# Side-chain preferences of a nanobody designed against UPF0122 protein GX807_03210

One helical lysine stands out in the binding site on the target, UPF0122 protein GX807_03210 from an Erysipelotrichia bacterium: it hydrogen-bonds to the backbone of one nanobody loop and lies against aromatic rings from that loop and the next. None of the binders here has been made or assayed, so all structures and outcomes are computed.

Target sequence: MSELENIILANKLLEVYGDLLTSNQKAIMSDYYAYNLSFAEIAKNRKISRAAVSDSLKKSLLKLENFENKLQIIKNNGQILKDLEQLEMLSKDVQILELINKIKGMM

Starting nanobody: QVQLQESGGGLVQTGGSLRLSCKASGRTSNVYVMAWSRQAPGKQREFVASIIDFLGLTYYSGSVKGRFTVSRDNAKETVYLQMNDLKPEDSAVYYCAARRSLVGSDSEGGFDYWGRGTQVTVSS

Backbone model:
Amino acid sequence: MSELENIILANKLLEVYGDLLTSNQKAIMSDYYAYNLSFAEIAKNRKISRAAVSDSLKKSLLKLENFENKLQIIKNNGQILKDLEQLEMLSKDVQILELINKIKGMM
Amino acid sequence: QVQLQESGGGLVQTGGSLRLSCKASGRTSNVYVMAWSRQAPGKQREFVASIIDFLGLTYYSGSVKGRFTVSRDNAKETVYLQMNDLKPEDSAVYYCAARRSLVGSDSEGGFDYWGRGTQVTVSS
Repeated sequence: MSELENIILANKLLEVYGDLLTSNQKAIMSDYYAYNLSFAEIAKNRKISRAAVSDSLKKSLLKLENFENKLQIIKNNGQILKDLEQLEMLSKDVQILELINKIKGMM
Repeated sequence: QVQLQESGGGLVQTGGSLRLSCKASGRTSNVYVMAWSRQAPGKQREFVASIIDFLGLTYYSGSVKGRFTVSRDNAKETVYLQMNDLKPEDSAVYYCAARRSLVGSDSEGGFDYWGRGTQVTVSS
């Protein structure tokens, strides 16, 4: 899978679980995956080695993956959205469609 | 903990089609990515396609894009690879693979579970 695809998926983890990381972990993850900073730029800005940046990203990603493996919020919300989209295709009732859109907005 | 069983391989003429199936069993709730890889004799195993069904995401190698389609039937815990416009170069053992993590590595490795494979042979 491409690096761009992995950036998209890492940002989904960060969006849902990022507040469960330490402030430093979240900041470094955001610098790399959300703001597209290089390891060198992050290392310079935060006054740490490139190896420390790489280690922090690896450990933080493993932590986010473990949260999802235990809580399955991303997987369950994804399946619910697919089911809601099927319901949208099956209904022409405006009130039902409005409720489906409201539910999708809560996710 | 997860077992993968491929089926649907066989012999087909150039330009033909096959549909491979991969049935997953065991602790499938922790599987995030399903994929197909293939290996021809004397060559390295190569990525073919992957699916993250609950996000509506599919990915294809350049060599198969536009000809192959990966899909999933959640009710049957089965992933499919529809292979159209087959070429002799597509001849290989096709492996189903599964991964517990959402984000992959840079390498073709990083899948936790592998099937035994199914042979696809495309004749001239």

Residues are numbered sequentially along each chain, not by an antibody scheme. That lysine, target Lys75, meets Ser29, Val31 and Tyr32 of the binder's CDR1 loop and Phe54 of CDR2. In CDR3, Leu102 and Val103 cover a nonpolar patch formed by target Leu9, Ala10, Leu13 and Leu61. All substitutions below are in the binder, each made on the best design so far.

Mutant 1. Due to threonine in place of Tyr32 and tyrosine in place of Val103, the predicted interaction is severely undermined. Tyr32 originally hydrogen-bonds to target Glu68 and rests against Lys75, while binder Val103 fits the nonpolar patch. The mutant has no reliable modelled placement; the lost ring, the added bulk or both could be responsible.

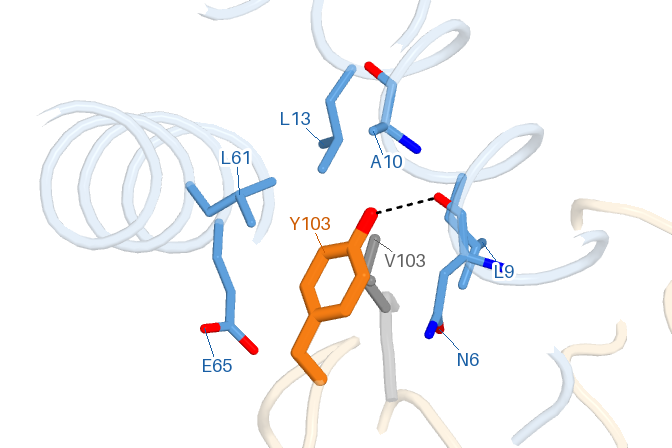
Tyrosine in place of Val103 near target Leu9, Ala10 and Leu61, with the old side chain gray, the new one orange and target residues blue. Throughout, dashed lines are the polar contacts of just the one model drawn; the text counts only contacts that most of the models share.

Mutant 2. Versus the best design so far, the mutant with glutamate in place of Phe54 is predicted to be the weaker binder. The CDR2 ring lies against target Ile74, Lys75 and Gly78. Glutamate forms a salt bridge to Lys75 but leaves the others, and binder Asp53 loses its backbone hydrogen bond to target Lys82. The charge pair apparently cannot replace the nonpolar coverage.

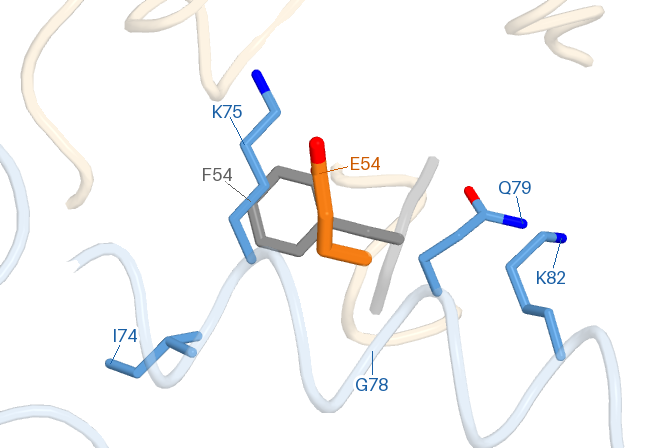
Glutamate in place of Phe54, with target Ile74, Lys75, Gly78 and Lys82.

Mutant 3. With glycine in place of Ser101, modelled binding underperforms that of the best design so far. Either residue only grazes target Glu65, but binder Gly104 loses its backbone hydrogen bond to target Asn6. Glycine's flexibility may loosen CDR3.

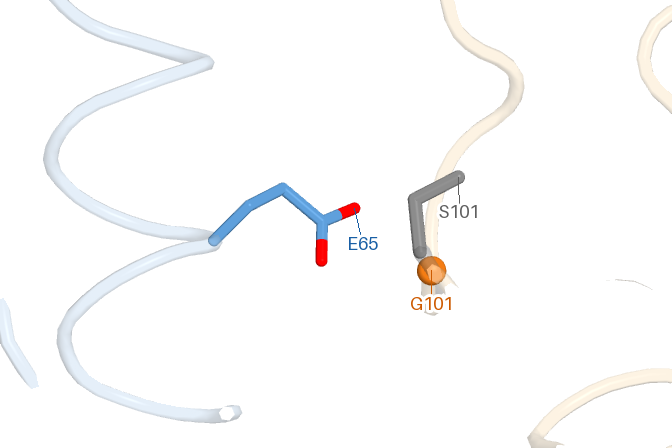
Glycine in place of Ser101, beside target Glu65.

Mutant 4. With methionine in place of Phe54, computed binding strength seems far lower than for the best design so far. No dependable complex emerges. A flexible chain may be a poor substitute for a flat ring over target Gly78, where the absence of a side chain exposes the helix.

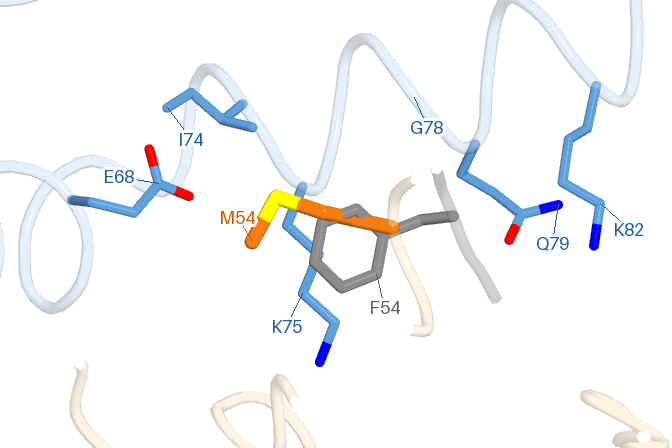
Methionine in place of Phe54, overlaid on the earlier pose near target Ile74, Lys75 and Gly78.

Mutant 5. Due to isoleucine in place of Phe54 and tyrosine in place of Leu102, the interaction is expected to be greatly weakened. Leu102 normally nestles against target Leu9 and Leu13, where tyrosine would add bulk and a polar hydroxyl. CDR2 also loses its ring, and without a trustworthy structure the effects cannot be separated.

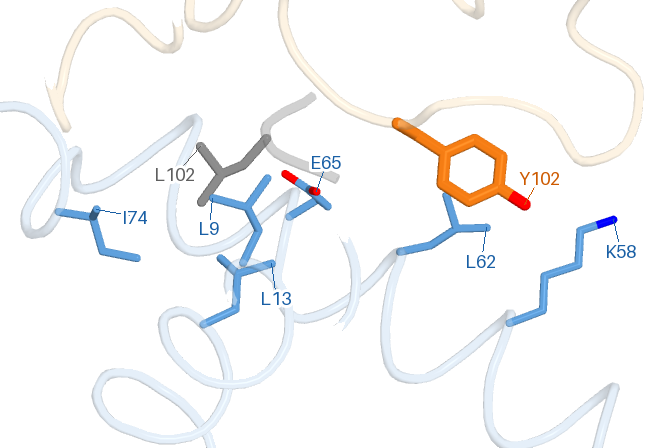
Tyrosine in place of Leu102, overlaid on the earlier pose near target Leu9, Leu13 and Glu65.

Mutant 6. Versus the best design so far, the mutant with aspartate in place of Tyr32 and tryptophan in place of Leu57 is predicted to bind much more weakly. Aspartate gives up target Glu68 for a salt bridge to Lys75. In CDR2, tryptophan covers target Ile8, Leu9 and Lys12, whereas leucine only brushes Leu9. However, the binder shifts, and its Ser29 and Val31 lose their backbone hydrogen bonds to the target, which may outweigh these gains.

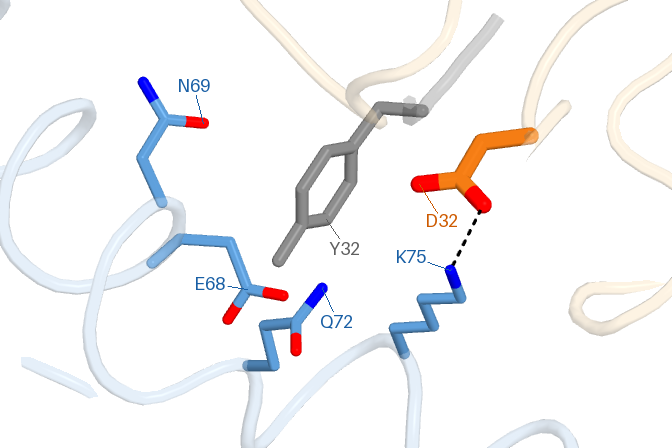
Aspartate in place of Tyr32, with target Glu68, Gln72 and Lys75.

Mutant 7. With phenylalanine in place of Leu55, predicted binding falls far short of the best design so far. This CDR2 position keeps target Lys12 and adds Leu9, but hydrogen bonds from binder Val31 to target Lys75 and from binder Tyr32 to the target Glu68 backbone disappear. The larger side chain may disturb the seating of CDR1.

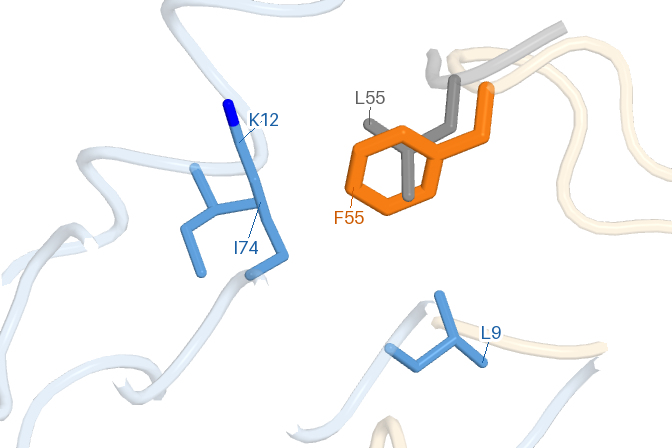
Phenylalanine in place of Leu55, with target Leu9, Lys12 and Ile74.

Mutant 8. With tyrosine in place of Asp53 and lysine in place of Leu102, computed affinity seems much lower than for the best design so far. The first substitution removes a salt bridge to target Lys82, and the second brings a charge toward target Leu9 and Leu13. Either could be costly, but no credible binding arrangement is found.

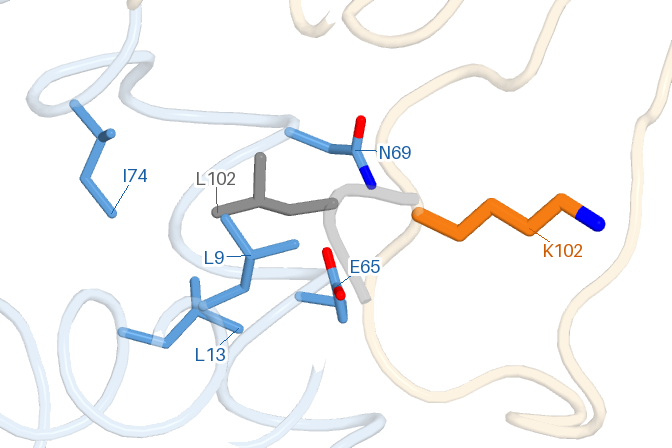
Lysine in place of Leu102, overlaid on the earlier pose near target Leu9, Leu13 and Glu65.

Mutant 9. Due to isoleucine in place of Phe54, now alone, the modelled interaction is badly undermined. Isoleucine retains target Ile74 and Lys75 but misses Gly78, and CDR1 loses hydrogen bonds to target Glu68, Gln72 and Lys75. The ring's shape, beyond its hydrophobicity, appears to support the neighbouring loop.

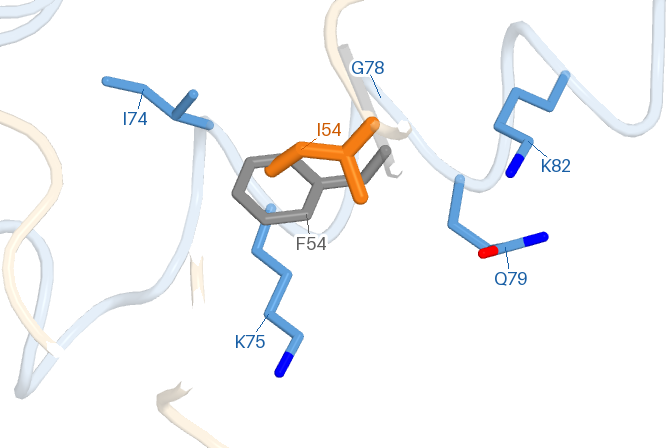
Isoleucine in place of Phe54, with target Ile74, Lys75 and Gly78.

Mutant 10. Versus the best design so far, the mutant with tryptophan in place of Gly56 and lysine in place of Tyr59 is predicted to be the stronger binder. Glycine has no lasting contact, whereas tryptophan spreads over target Leu81, Lys82 and Glu85 and hydrogen-bonds to Glu85. Lysine keeps the tyrosine's contact with target Glu5 but releases Met1.

Nearby, binder Leu55 trades target Lys12 for Ile74, binder Leu57 settles against target Leu9, and binder Asp53 loses its backbone bond to target Lys82. The broader CDR2 footprint plausibly helps, although neither substitution is tested alone. Both are carried forward.

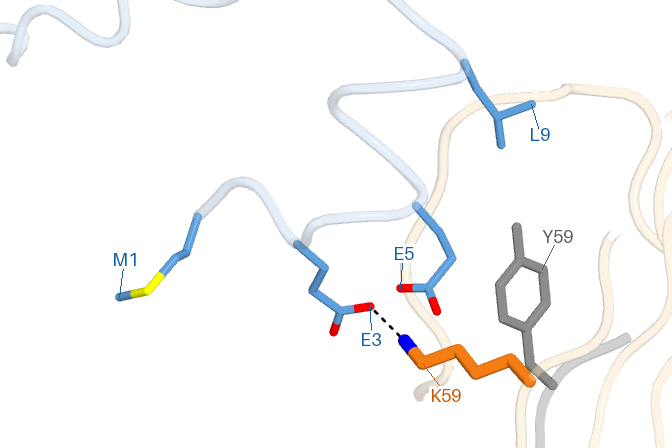
Lysine in place of Tyr59, with target Met1, Glu3 and Glu5.

Mutant 11. With methionine in place of Ser29 and asparagine in place of Val103, computed binding greatly underperforms that of the best design so far. Methionine preserves the backbone bonds to target Gln72 and Lys75. Asparagine gains a hydrogen bond to target Glu65 but abandons Asn6, Ala10 and Leu61, and binder Asp53 loses its salt bridge. A polar amide on the nonpolar patch is the likelier cause, though unproven.

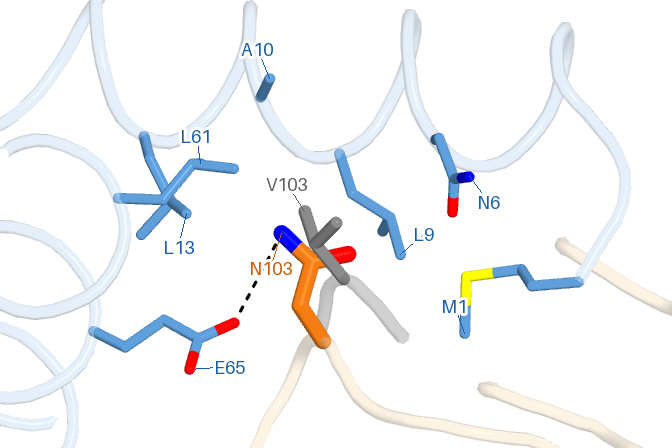
Asparagine in place of Val103, with target Leu9, Ala10, Leu61 and Glu65.

Mutant 12. With leucine in place of Tyr32, predicted binding strength is far lower than for the best design so far. Tyrosine by now hydrogen-bonds to target Gln72 as well as Glu68, while lying against Lys75. The mutant cannot be placed reliably, perhaps because leucine offers neither ring nor hydroxyl.

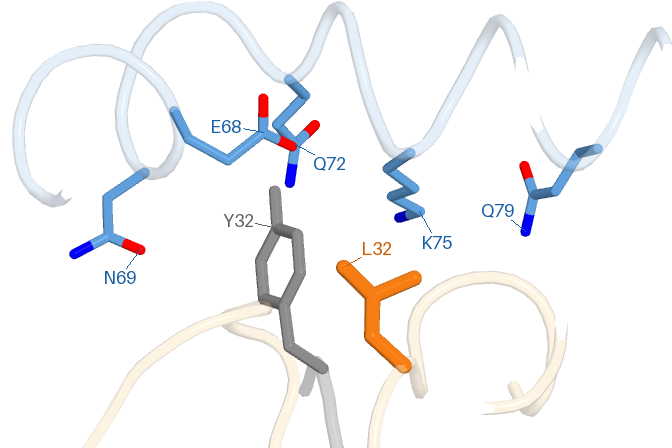
Leucine in place of Tyr32, with target Glu68, Gln72 and Lys75.

Mutant 13. Due to tyrosine in place of Asp106, the predicted interaction is reinforced. The CDR3 aspartate makes no stable contact, whereas tyrosine leans on target Glu5, which also gains a salt bridge to binder Lys59. Adding a ring while removing a negative charge likely suits this acidic stretch. The substitution is kept.

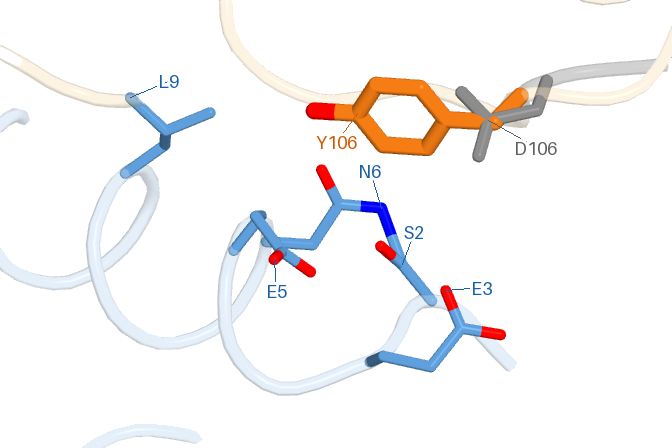
Tyrosine in place of Asp106, with target Glu3, Glu5 and Asn6.

Mutant 14. Versus the best design so far, the mutant with valine in place of Ile52 and tyrosine in place of Ser101 is expected to bind more strongly. Valine withdraws from target Leu9, while tyrosine keeps serine's contact with target Glu65 and extends to Leu62. Binder Leu55 also regains target Lys12. The added aromatic surface may explain the gain, but it is not isolated. Both substitutions are retained.

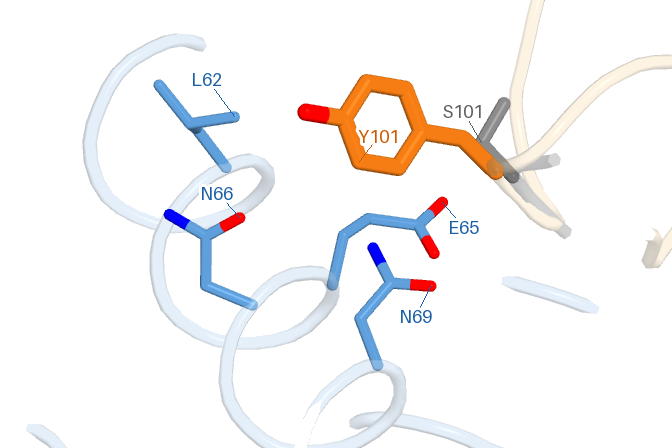
Tyrosine in place of Ser101, with target Leu62, Glu65 and Asn66.

Mutant 15. With alanine in place of Ser29, modelled binding roughly parallels that of the best design so far. The hydrogen bonds to target Gln72 and Lys75 use the binder's backbone and persist, so the hydroxyl appears dispensable. Serine stays.

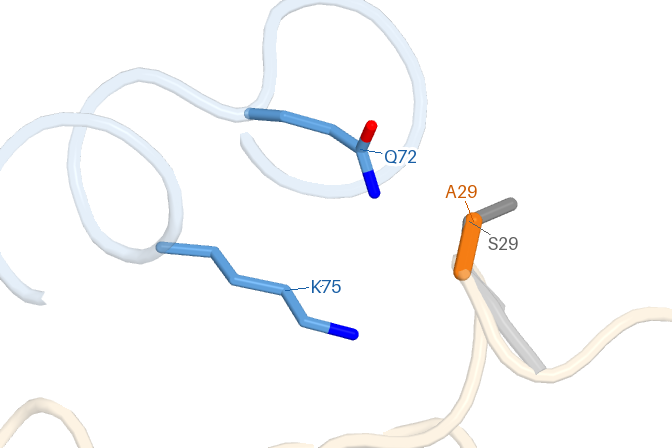
Alanine in place of Ser29, with target Gln72 and Lys75.

Mutant 16. With isoleucine in place of Tyr101 and tryptophan in place of Tyr106, computed affinity seems far below that of the best design so far. The binder repositions: isoleucine meets target Leu9 and Leu13 instead of Leu62, and tryptophan leaves target Glu3 and Glu5 for Phe39, Lys58 and Leu61. Binder Asp53 loses its salt bridge and binder Tyr32 its bond to the target Glu68 backbone, suggesting that the new packing comes at the expense of established anchors.

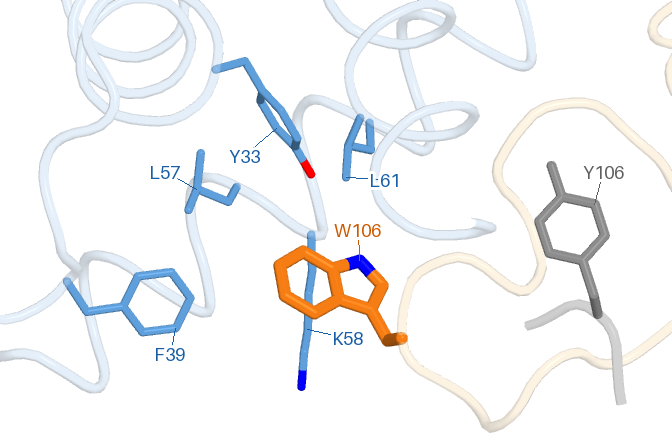
Tryptophan in place of Tyr106 near target Phe39, Lys58 and Leu61, with the old binder overlaid on the new pose.

Mutant 17. Due to arginine in place of Tyr32 and asparagine in place of Tyr106, the modelled interaction is sharply weakened. Arginine forfeits the tyrosine's hydrogen bonds and sets a positive charge beside target Lys75, which loses its bonds to binder Thr28 and Val31. Asparagine lets go of target Glu3 and Glu5, and binder Lys59 no longer pairs with Glu5. Repulsion and lost packing may both contribute.

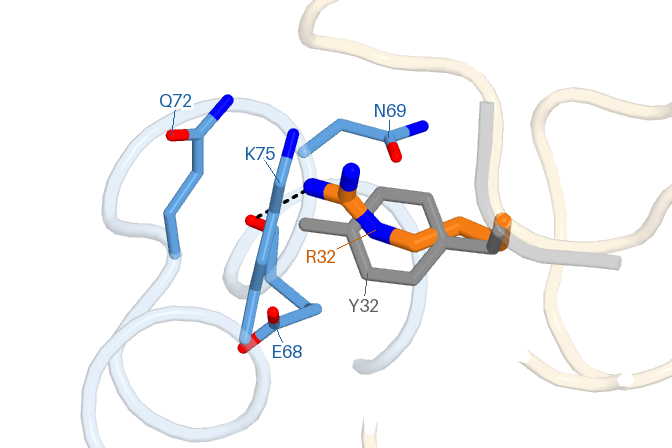
Arginine in place of Tyr32, with target Glu68, Gln72 and Lys75.

Mutant 18. Versus the best design so far, the mutant with tryptophan in place of Ser29 and serine in place of Tyr106 is predicted to be much the weaker binder. Tryptophan keeps the backbone bonds, although neighbouring Thr28 loses its bond to target Lys75. Serine fails to hold target Glu3 and Glu5, and binder Lys59 loses a salt bridge to Glu3. The missing tyrosine is a plausible cause, but bulk in CDR1 may also matter.

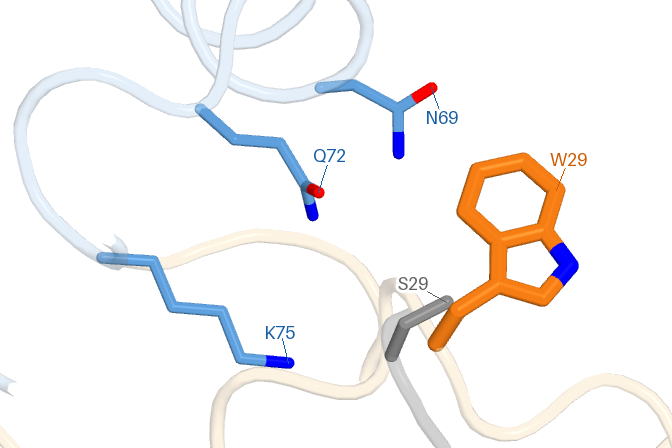
Tryptophan in place of Ser29, with target Asn69, Gln72 and Lys75.

Mutant 19. With methionine in place of Phe54, now on the updated sequence, predicted binding underperforms that of the best design so far. Methionine exchanges target Ile74 for Gln79, binder Asp53 switches its salt bridge from target Lys82 to Lys75, and binder Thr28 loses its backbone bond. The penalty is milder than in mutant 4, but again suggests that a rigid ring organizes this region.

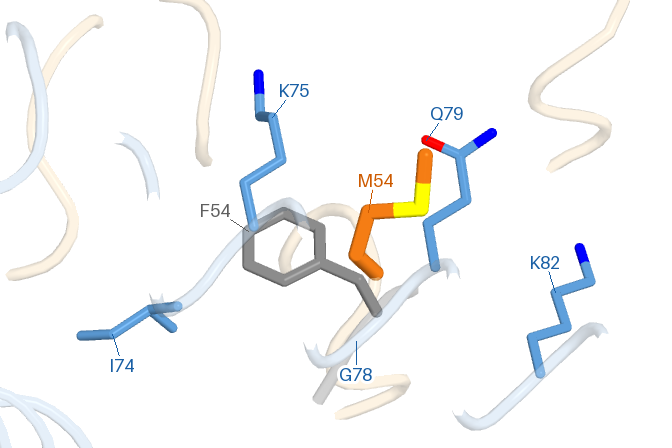
Methionine in place of Phe54, with target Ile74, Lys75, Gly78 and Gln79.

The best design overall is mutant 14, predicted to bind far better than the starting nanobody, with a confidently modelled interface. It carries Val52, Trp56, Lys59, Tyr101 and Tyr106.

Final nanobody: QVQLQESGGGLVQTGGSLRLSCKASGRTSNVYVMAWSRQAPGKQREFVASIVDFLWLTKYSGSVKGRFTVSRDNAKETVYLQMNDLKPEDSAVYYCAARRYLVGSYSEGGFDYWGRGTQVTVSS

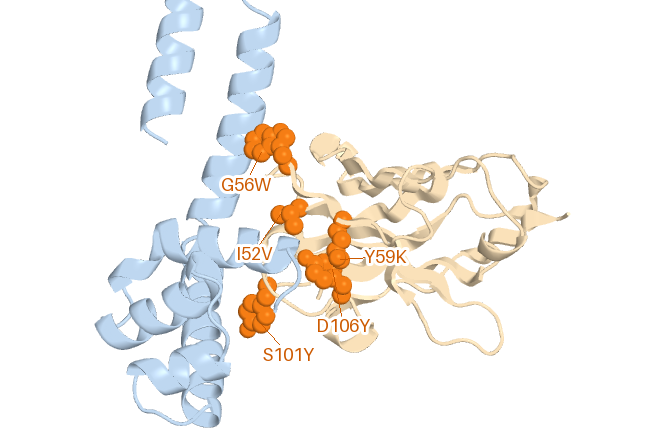
The final complex, with the target pale blue, the binder pale orange and side chains that differ from the start as orange spheres.

The predictions favor a binder that holds target Lys75 through the CDR1 backbone, with binder Tyr32 supplying a hydrogen-bonding ring and Phe54 a flat nonpolar one. They also favor aliphatic side chains at binder positions 102 and 103 for the patch around target Leu9, and aspartate at 53 for target Lys82, though this evidence comes from paired substitutions. At the margins, binder Tyr106 suits target Glu3 and Glu5. Binder Lys59 pairs with the same acids, and Trp56 and Tyr101 extend aromatic coverage, each supported only in combination.

The predictions disfavor replacing the ring at binder position 32 or 54, phenylalanine at 55, glycine at 101 and, less certainly, polar groups on the nonpolar patch. New contacts appear most useful when they leave the CDR1 hydrogen bonds intact.